Designing an antibody against a carbon storage regulator

The target is the carbon storage regulator from Thalassoglobus: MEEAHISEPPFVFSMLILTRVVGQSMLIEDVHLRLEYADDRSIIFSLEKLSGGRETKVRIQRHQIVDVCYNVKLQLISVEGQSAKLGLEHPPSVSIQRFEDESPQN

The starting antibody Fv, with its heavy and light chains each numbered sequentially: VH: QVQLVQSGAEVKETGESLNISCKVSGNSFNERSISWVRQMPGNGLEWMGRINLLLSYTNYRPSFQGHVTISADKSTSTAYLQWRSLKASDTAMYYCARSQGTDLGNVILFPVVAIWGQGTMVTVSS VL: EIVMTQSPLTLPVTPGAPASISCRSSQSLLNFFGYYDLDWYLQKPGQSPQLLIYLASNRASGVPDRFSGSGSGTDFTLKISRVEAEDVGVYYCMQDLKYHDFGQGTRLEIK

Computed backbone of the complex, before any changes:
């Protein structure tokens, strides 16, 4: 057959490398993620929909990969000072935008 | 020991401005959001908005957007609720409340609104 | 806006009897992490609200185990296995998915 495997079809994922300084944010669709803390071992993001709601915090240790929303997987790649390099593995249909009031880094 | 201490009761007239305060005493101001909640006489609770004290980011219930301003001063550990022009319908008890972290696992922290101020009664006469 | 509907609005209870309070939301409260963003509060007479239950079923620190929360989707319940005099007050559910809507409150009375 178009061998109807019983498993889910594999997702096609994109990879985004994004640098954020503590206090900077990103927008994943309608979810505002704010980098609150970073050191060589871990980062902490707060997550909140633009419409408000519970501000949830996610701690990501080095080499951990965490699903944060919309099948987006977030990980810490490296930290230099207050600047964190982040890896985001995401479905191509999911919008990820920098959300900052300073000069853009893209 | 964390406490939220609110400014005292206010008696105002329609059209006047007002700024009420919520001071966080103790060690943990900068990591928590402060919410404001209204309780009109004889009625239930109504969430108005919230400020993230680290980044000064504010989120409002749409019905309060443009009617009140929520702000904070990190140097004094104080959050504020401000009216440009009071209405009689603003007569109510106003609470500030702070989120507090919960531990449901190493990866996810679910802040909950667990620490409340004593309330500030605002009476607006015509 | 998520409409939160509580029932009953007034609940007279004999001391020592169980009590049950219902909260319904106009849409599912399931969050991205598989929890329901539904919290319960008690406002005792003359006091500020206090947190009882968070994420539908987790007791807040210091809350007696006679209080329990349950539910999923749009239907949630707060139960008190044995009502005591100190439990008098108004109980509110609150959704935390967006804009933090409260239910209208349930006034628990000792009869």
């Amino acid at each position: 057959m178009e061998e109807a495997h019983i498993s889910e079809p594999p997702f096609v994922f994109s990879m985004l490398i994004l640098t954020r300084v503590v206090g900077q944010s990103m927008l994943i669709e309608d979810v505002h993620l704010r980098l609150e803390y970073a050191d060589d071992r871990s980062i902490i993001f707060s997550l909140e929909k633009l419409s408000g709601g519970r501000e949830t915090k996610v701690r990501i240790q080095r080499h951990q990969i965490v699903d944060v929303c919309y099948n987006v997987k977030l990980q810490l790649i490296s930290v230099e000072g207050q600047s964190a390099k982040l890896g985001l593995e995401h479905p191509p249909s999911v919008s990820i935008q920098r959300f900052e009031d300073e000069s853009p880094q893209n | 020991q964390v406490q939220l201490v609110q400014s005292g009761a206010e008696v105002k007239e329609t059209g006047e401005s007002l700024n009420i305060s919520c001071k966080v005493s103790g060690n943990s101001f900068n990591e928590r959001s402060i919410s404001w909640v209204r309780q009109m006489p004889g009625n239930g609770l109504e969430w108005m908005g919230r400020i993230n004290l680290l980044l000064s980011y504010t989120n409002y219930r749409p019905s309060f957007q443009g009617h009140v301003t929520i702000s904070a001063d990190k140097s004094t550990s104080t959050a504020y609720l401000q009216w440009r022009s009071l209405k009689a319908s603003d007569t109510a008890m106003y609470y500030c409340a702070r989120s507090q972290g919960t531990d449901l696992g190493n990866v996810i922290l679910f802040p909950v609104v667990a620490i409340w101020g004593q309330g500030t009664m605002v009476t607006v006469s015509s | 806006e998520i409409v939160m509907t509580q029932s009953p609005l007034t609940l007279p209870v004999t001391p020592g009897a169980p009590a049950s309070i219902s909260c319904r939301s106009s849409q599912s409260l399931l969050n991205f992490f598989g929890y329901y963003d539904l919290d319960w509060y008690l406002q005792k007479p003359g006091q500020s609200p206090q947190l009882l239950i968070y994420l539908a079923s987790n007791r807040a620190s210091g809350v007696p185990d006679r209080f329990s929360g349950s539910g999923s989707g749009t239907d949630f319940t707060l139960k008190i296995s044995r009502v005591e005099a100190e439990d008098v007050g108004v109980y509110y559910c609150m959704q935390d998915l967006k804009y933090h809507d409260f239910g209208q409150g349930t006034r628990l009375e000792i009869k």

All structures and effects described here are computed predictions about the binding interface, not measurements.

What happens if we swap heavy proline 111 to tyrosine? The proline packs against target Glu55, and its backbone hydrogen-bonds to Arg54. Predicted affinity increases greatly, and this candidate becomes the parent sequence. Tyrosine keeps those contacts, rests against target Lys57 and adds a backbone hydrogen bond with Glu55. That bond may be the key, since proline has no backbone NH to donate.

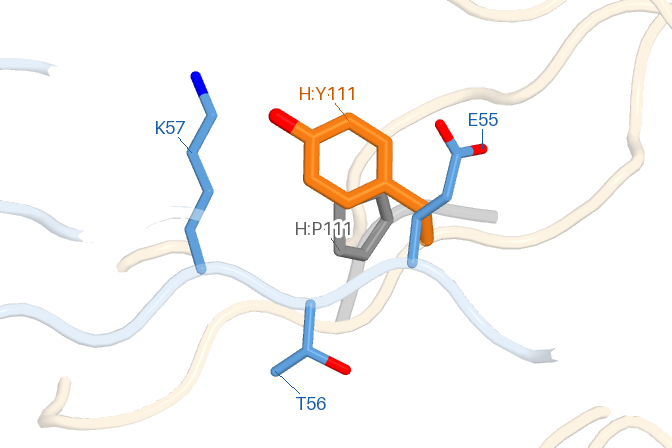
Heavy proline 111 to tyrosine near target Glu55, Thr56 and Lys57, with the old side chain gray, the new one orange and target residues blue. Each close-up shows one of several predicted models, with close polar atoms joined by dashes; the text counts only contacts that most of the models share.

What about heavy asparagine 52 to lysine, where the asparagine hydrogen-bonds to target Glu48 and Glu55? Predicted binding is essentially unchanged, so the parent stays. Lysine forms a salt bridge with Glu48 but lets go of Glu55, apparently an even trade.

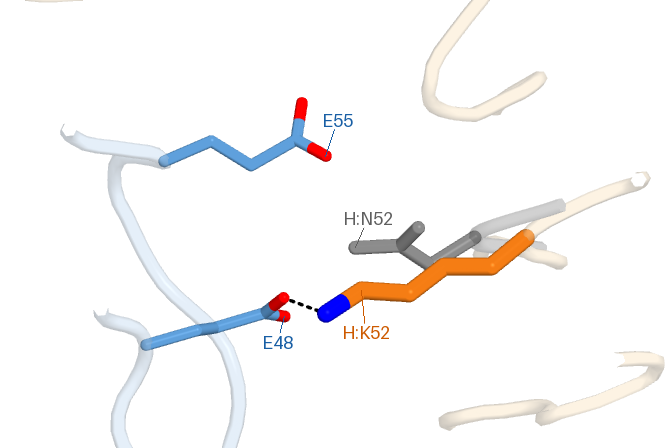
Heavy asparagine 52 to lysine, with target Glu48 and Glu55.

Heavy phenylalanine 110 lies against target Arg54 and Thr56. How does a swap to aspartate fare? By the model, the candidate is far less likely to bind, and it is dropped. Aspartate still touches Arg54 and hydrogen-bonds to Thr56, but forms no salt bridge. A small, charged group probably cannot replace the ring's broad surface.

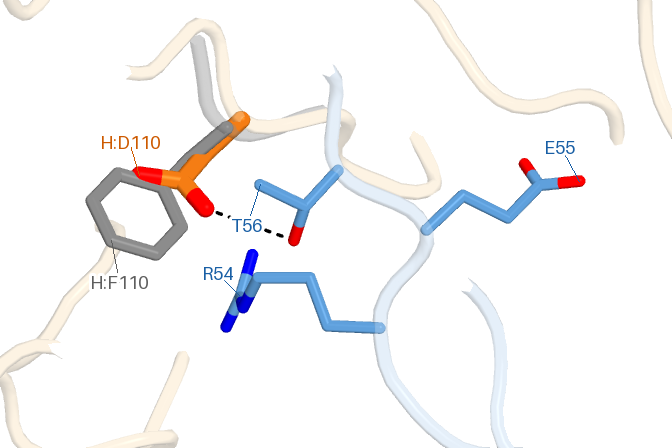
Heavy phenylalanine 110 to aspartate, with target Arg54, Glu55 and Thr56.

And heavy tyrosine 111 to glutamate, replacing the ring that meets target Glu55 and Lys57? Predicted affinity holds about level, and tyrosine stays. Glutamate loses the Lys57 packing but preserves the backbone bonds to Arg54 and Glu55. This suggests that the earlier gain comes more from removing proline than from adding a ring.

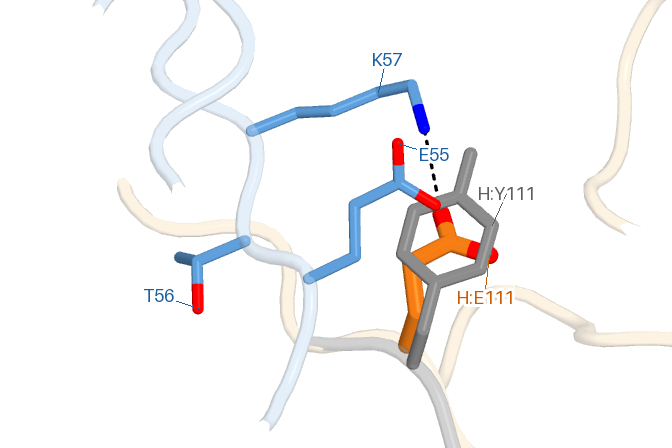
Heavy tyrosine 111 to glutamate, with target Glu55, Thr56 and Lys57.

Light tyrosine 99 leans on target Ser51. What does a swap to glycine do? Predicted binding is improved, giving a new parent sequence. The Ser51 packing gives way to a backbone hydrogen bond with target Gly52. Glycine's flexibility may let the antibody settle more comfortably against this target loop.

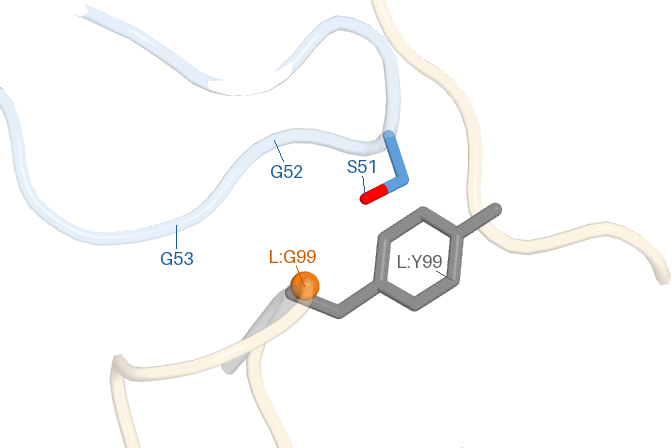
Light tyrosine 99 to glycine, with target Ser51, Gly52 and Gly53.

What if we combine light phenylalanine 32 to glutamate with light leucine 55 to tyrosine? The phenylalanine nestles among target Val31, Lys49, Cys69 and Tyr70, while the leucine touches Arg54. Predicted affinity decreases sharply, and neither swap is kept. Glutamate makes only a salt bridge with Lys49, and tyrosine packs against and hydrogen-bonds to Arg54. Uncovering a largely hydrophobic patch is a plausible cause, though we cannot separate the swaps.

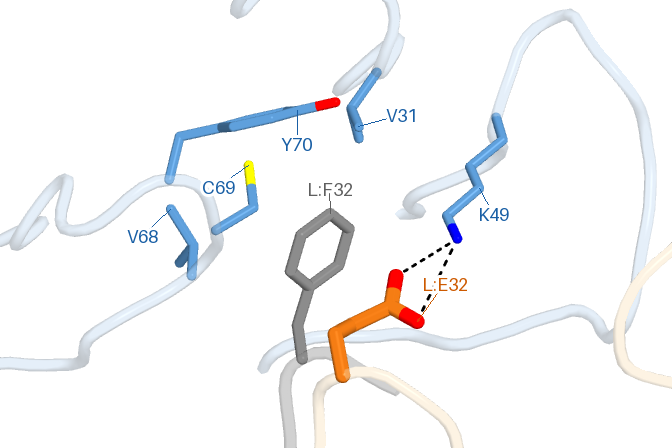
Light phenylalanine 32 to glutamate, with target Val31, Lys49, Cys69 and Tyr70.

Heavy asparagine 59 hydrogen-bonds to the backbone of target Leu50. Does a swap to histidine matter? Predicted binding stays much the same, as does the parent. Histidine hydrogen-bonds to target Glu48 and lies along Leu50, Ser51 and Gly52. The Leu50 bond disappears, along with the bond from light Gly99 to Gly52, so gains and losses may cancel.

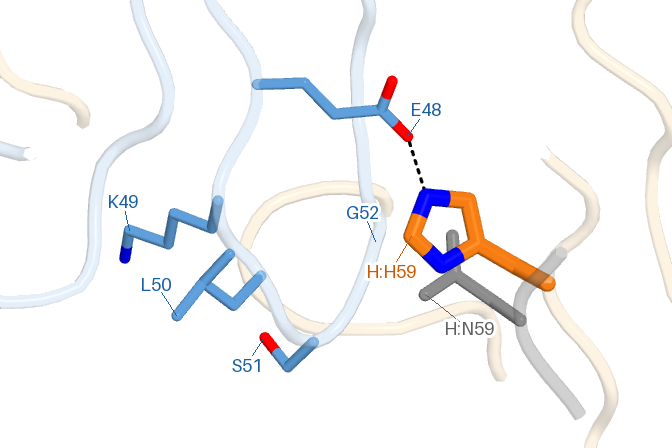
Heavy asparagine 59 to histidine, with target Glu48, Leu50, Ser51 and Gly52.

How about heavy valine 107 to glycine together with heavy leucine 109 to threonine? Their backbones pair with target Arg59 and Lys57, respectively, and the leucine also packs against Lys57. Predicted affinity increases, and both swaps enter the parent sequence. The backbone bonds persist while the leucine's packing vanishes. This target strand seems to need backbone pairing more than hydrophobic bulk, but the contacts do not explain the gain, and neither swap can claim it alone.

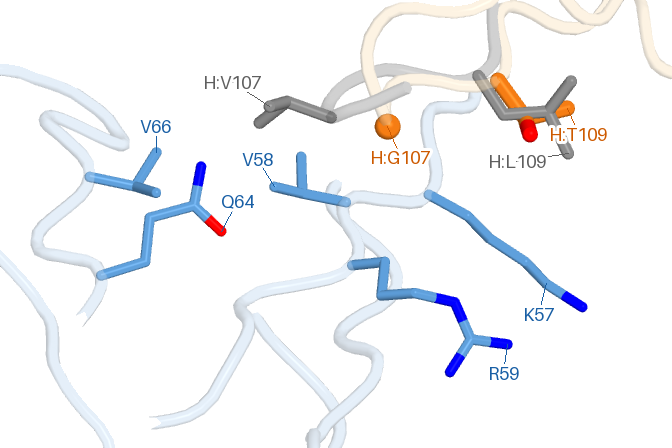
Heavy valine 107 to glycine and leucine 109 to threonine, with target Lys57, Val58 and Arg59.

What follows from light leucine 97 to arginine, where the leucine's backbone hydrogen-bonds to target Lys49? By the model, the candidate is about as likely to bind, and leucine remains. The bond is lost and arginine sits near the like-charged Lys49. The contacts do not show why this costs so little.

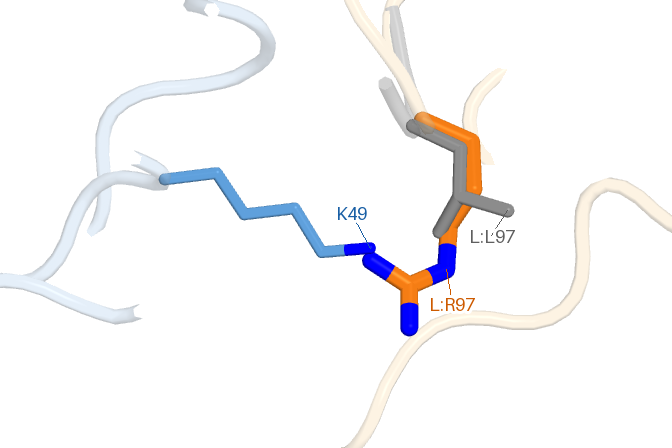
Light leucine 97 to arginine, with target Lys49.

Now what about light aspartate 96 to arginine? The aspartate packs against target Gly53 and Arg54, holding the latter through a salt bridge and a backbone bond. Predicted binding is greatly reduced, so the swap is discarded. Only the backbone bond survives here, and heavy Arg50 and Tyr111 lose their hydrogen bonds to Gly53 and Arg54. A bulky, positive side chain probably crowds and repels the target's arginine.

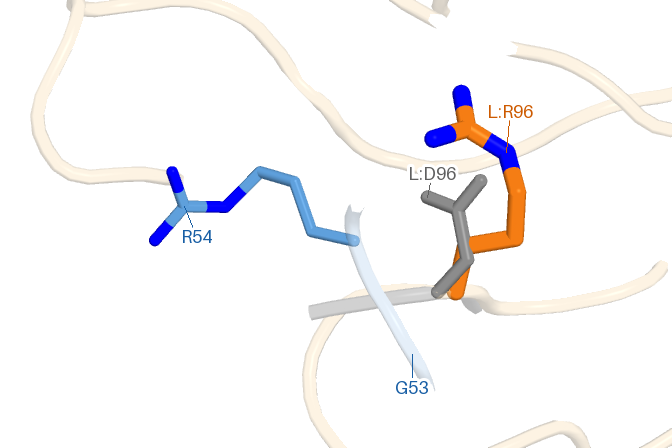
Light aspartate 96 to arginine, with target Gly53 and Arg54.

Light lysine 98 only grazes target Lys49 and Ser51. What comes of swapping it to asparagine? Predicted affinity hardly moves, and the parent stands. Asparagine hydrogen-bonds to Ser51, perhaps gaining little over the bonds both could make with water.

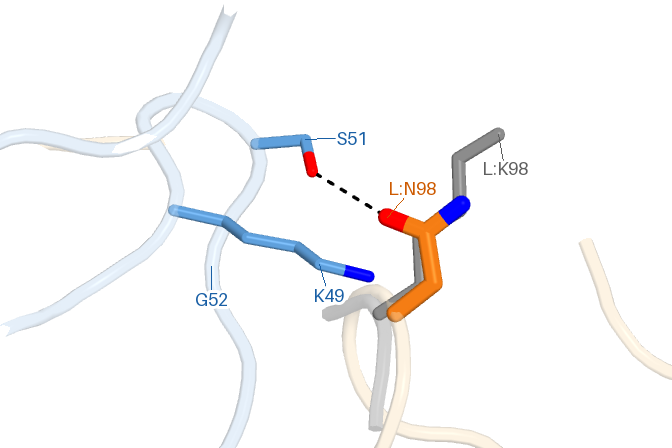
Light lysine 98 to asparagine, with target Lys49, Ser51 and Gly52.

What would you expect from light aspartate 96 to alanine, which removes the salt bridge to target Arg54? Predicted binding is about the same, and aspartate is retained. Alanine keeps the backbone bond and still packs against Arg54. The salt bridge therefore looks dispensable, perhaps because light Asp37 and Asp39 also pair with Arg54. Arginine's penalty at this position more likely reflects the charge or bulk it brings.

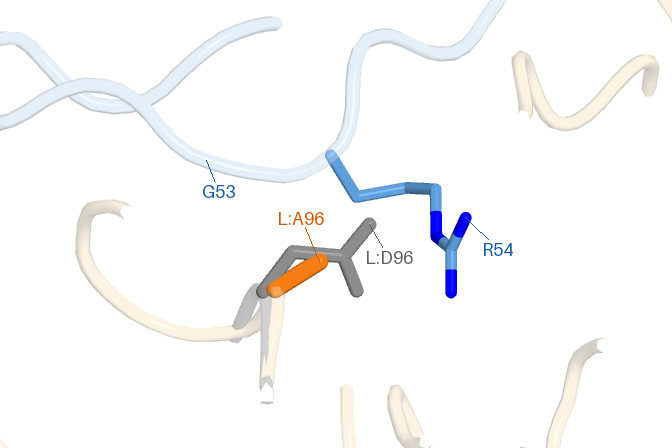
Light aspartate 96 to alanine, with target Gly53 and Arg54.

How does heavy asparagine 59 to serine fare alongside light phenylalanine 32 to arginine? The asparagine bonds to target Leu50, and the ring covers target Val31, Lys49, Cys69 and Tyr70. Predicted affinity decreases, and both swaps are set aside. Serine merely brushes the target loop, while arginine retains only the Cys69 contact. Losing the ring is again a reasonable suspect, although serine may contribute.

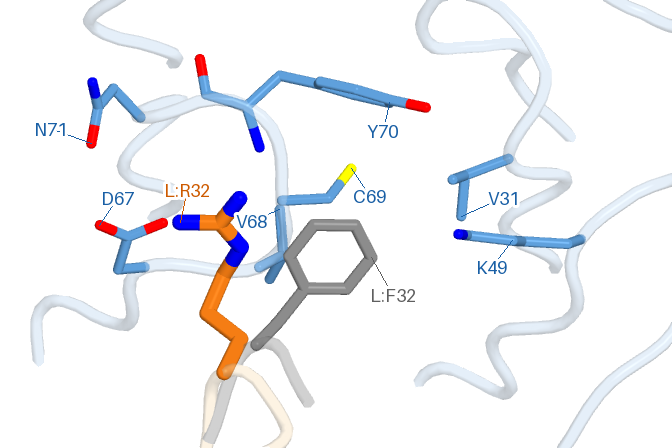
Light phenylalanine 32 to arginine, with target Val31, Lys49, Cys69 and Tyr70.

What if heavy leucine 54 to alanine accompanies light lysine 98 to asparagine? The leucine scarcely reaches target Arg34, and the lysine skims target Lys49 and Ser51. Predicted binding is effectively unchanged, and neither swap is adopted. Alanine stays just as marginal, and asparagine again bonds to Ser51. Both positions seem too peripheral to matter much.

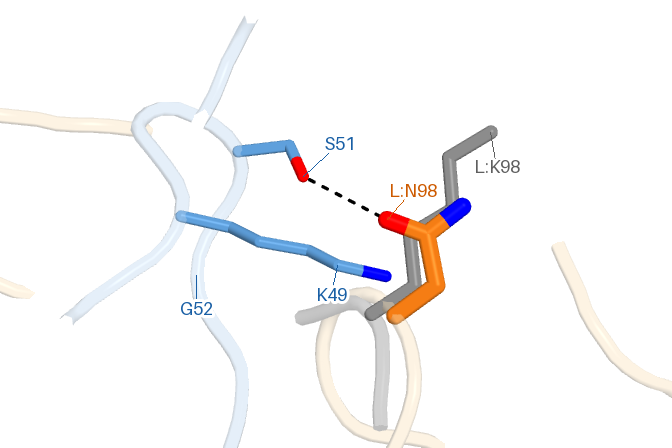
Light lysine 98 to asparagine, with target Lys49, Ser51 and Gly52.

How does heavy asparagine 52 to lysine behave in the current parent, where the asparagine has no stable target contact? Predicted affinity stays roughly where it is, and asparagine remains. Lysine again forms a salt bridge with target Glu48, which may add little because heavy Arg50 already pairs with that glutamate.

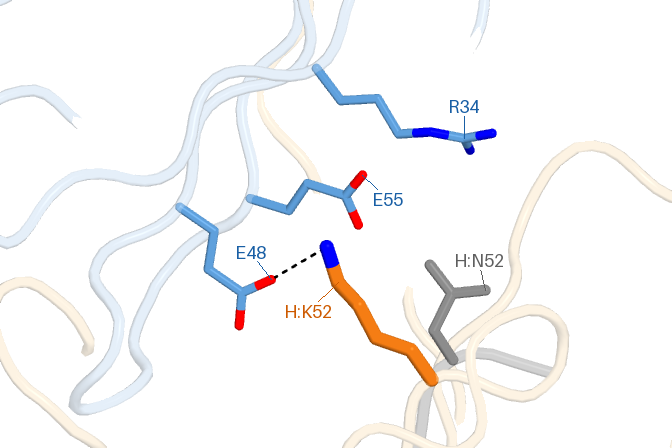
Heavy asparagine 52 to lysine, with target Arg34, Glu48 and Glu55.

The best design carries heavy Gly107, Thr109 and Tyr111 with light Gly99. Its interface is modelled with confidence, and its predicted binding is greatly improved over the start.

Its sequence is: VH: QVQLVQSGAEVKETGESLNISCKVSGNSFNERSISWVRQMPGNGLEWMGRINLLLSYTNYRPSFQGHVTISADKSTSTAYLQWRSLKASDTAMYYCARSQGTDLGNGITFYVVAIWGQGTMVTVSS VL: EIVMTQSPLTLPVTPGAPASISCRSSQSLLNFFGYYDLDWYLQKPGQSPQLLIYLASNRASGVPDRFSGSGSGTDFTLKISRVEAEDVGVYYCMQDLKGHDFGQGTRLEIK

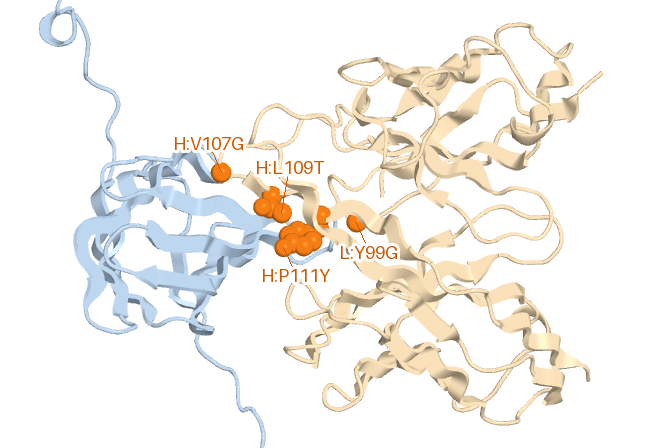
The final complex, with the target pale blue, the antibody pale orange and side chains that differ from the start as orange spheres.

So what does this target want? The predictions favor backbone pairing along its stretch from Arg54 to Arg59, made by heavy 107, 109 and 111. Glycine and threonine together suit the first two, while 111 does better with tyrosine or glutamate than with proline. Flexible glycine suits light 99, beside target Gly52.

They also favor aromatic rings at heavy 110, against target Arg54 and Thr56, and probably at light 32, over the patch around target Val31 and Tyr70. Light Phe33 and heavy Arg50 make extensive contacts but are untested. Target Arg54 sits among light-chain aspartates, of which position 96 can be acidic or small and neutral. By the model, avoid arginine there, avoid trading those rings for charges, and expect little from extra polar contacts at heavy 52 and 59 or light 98.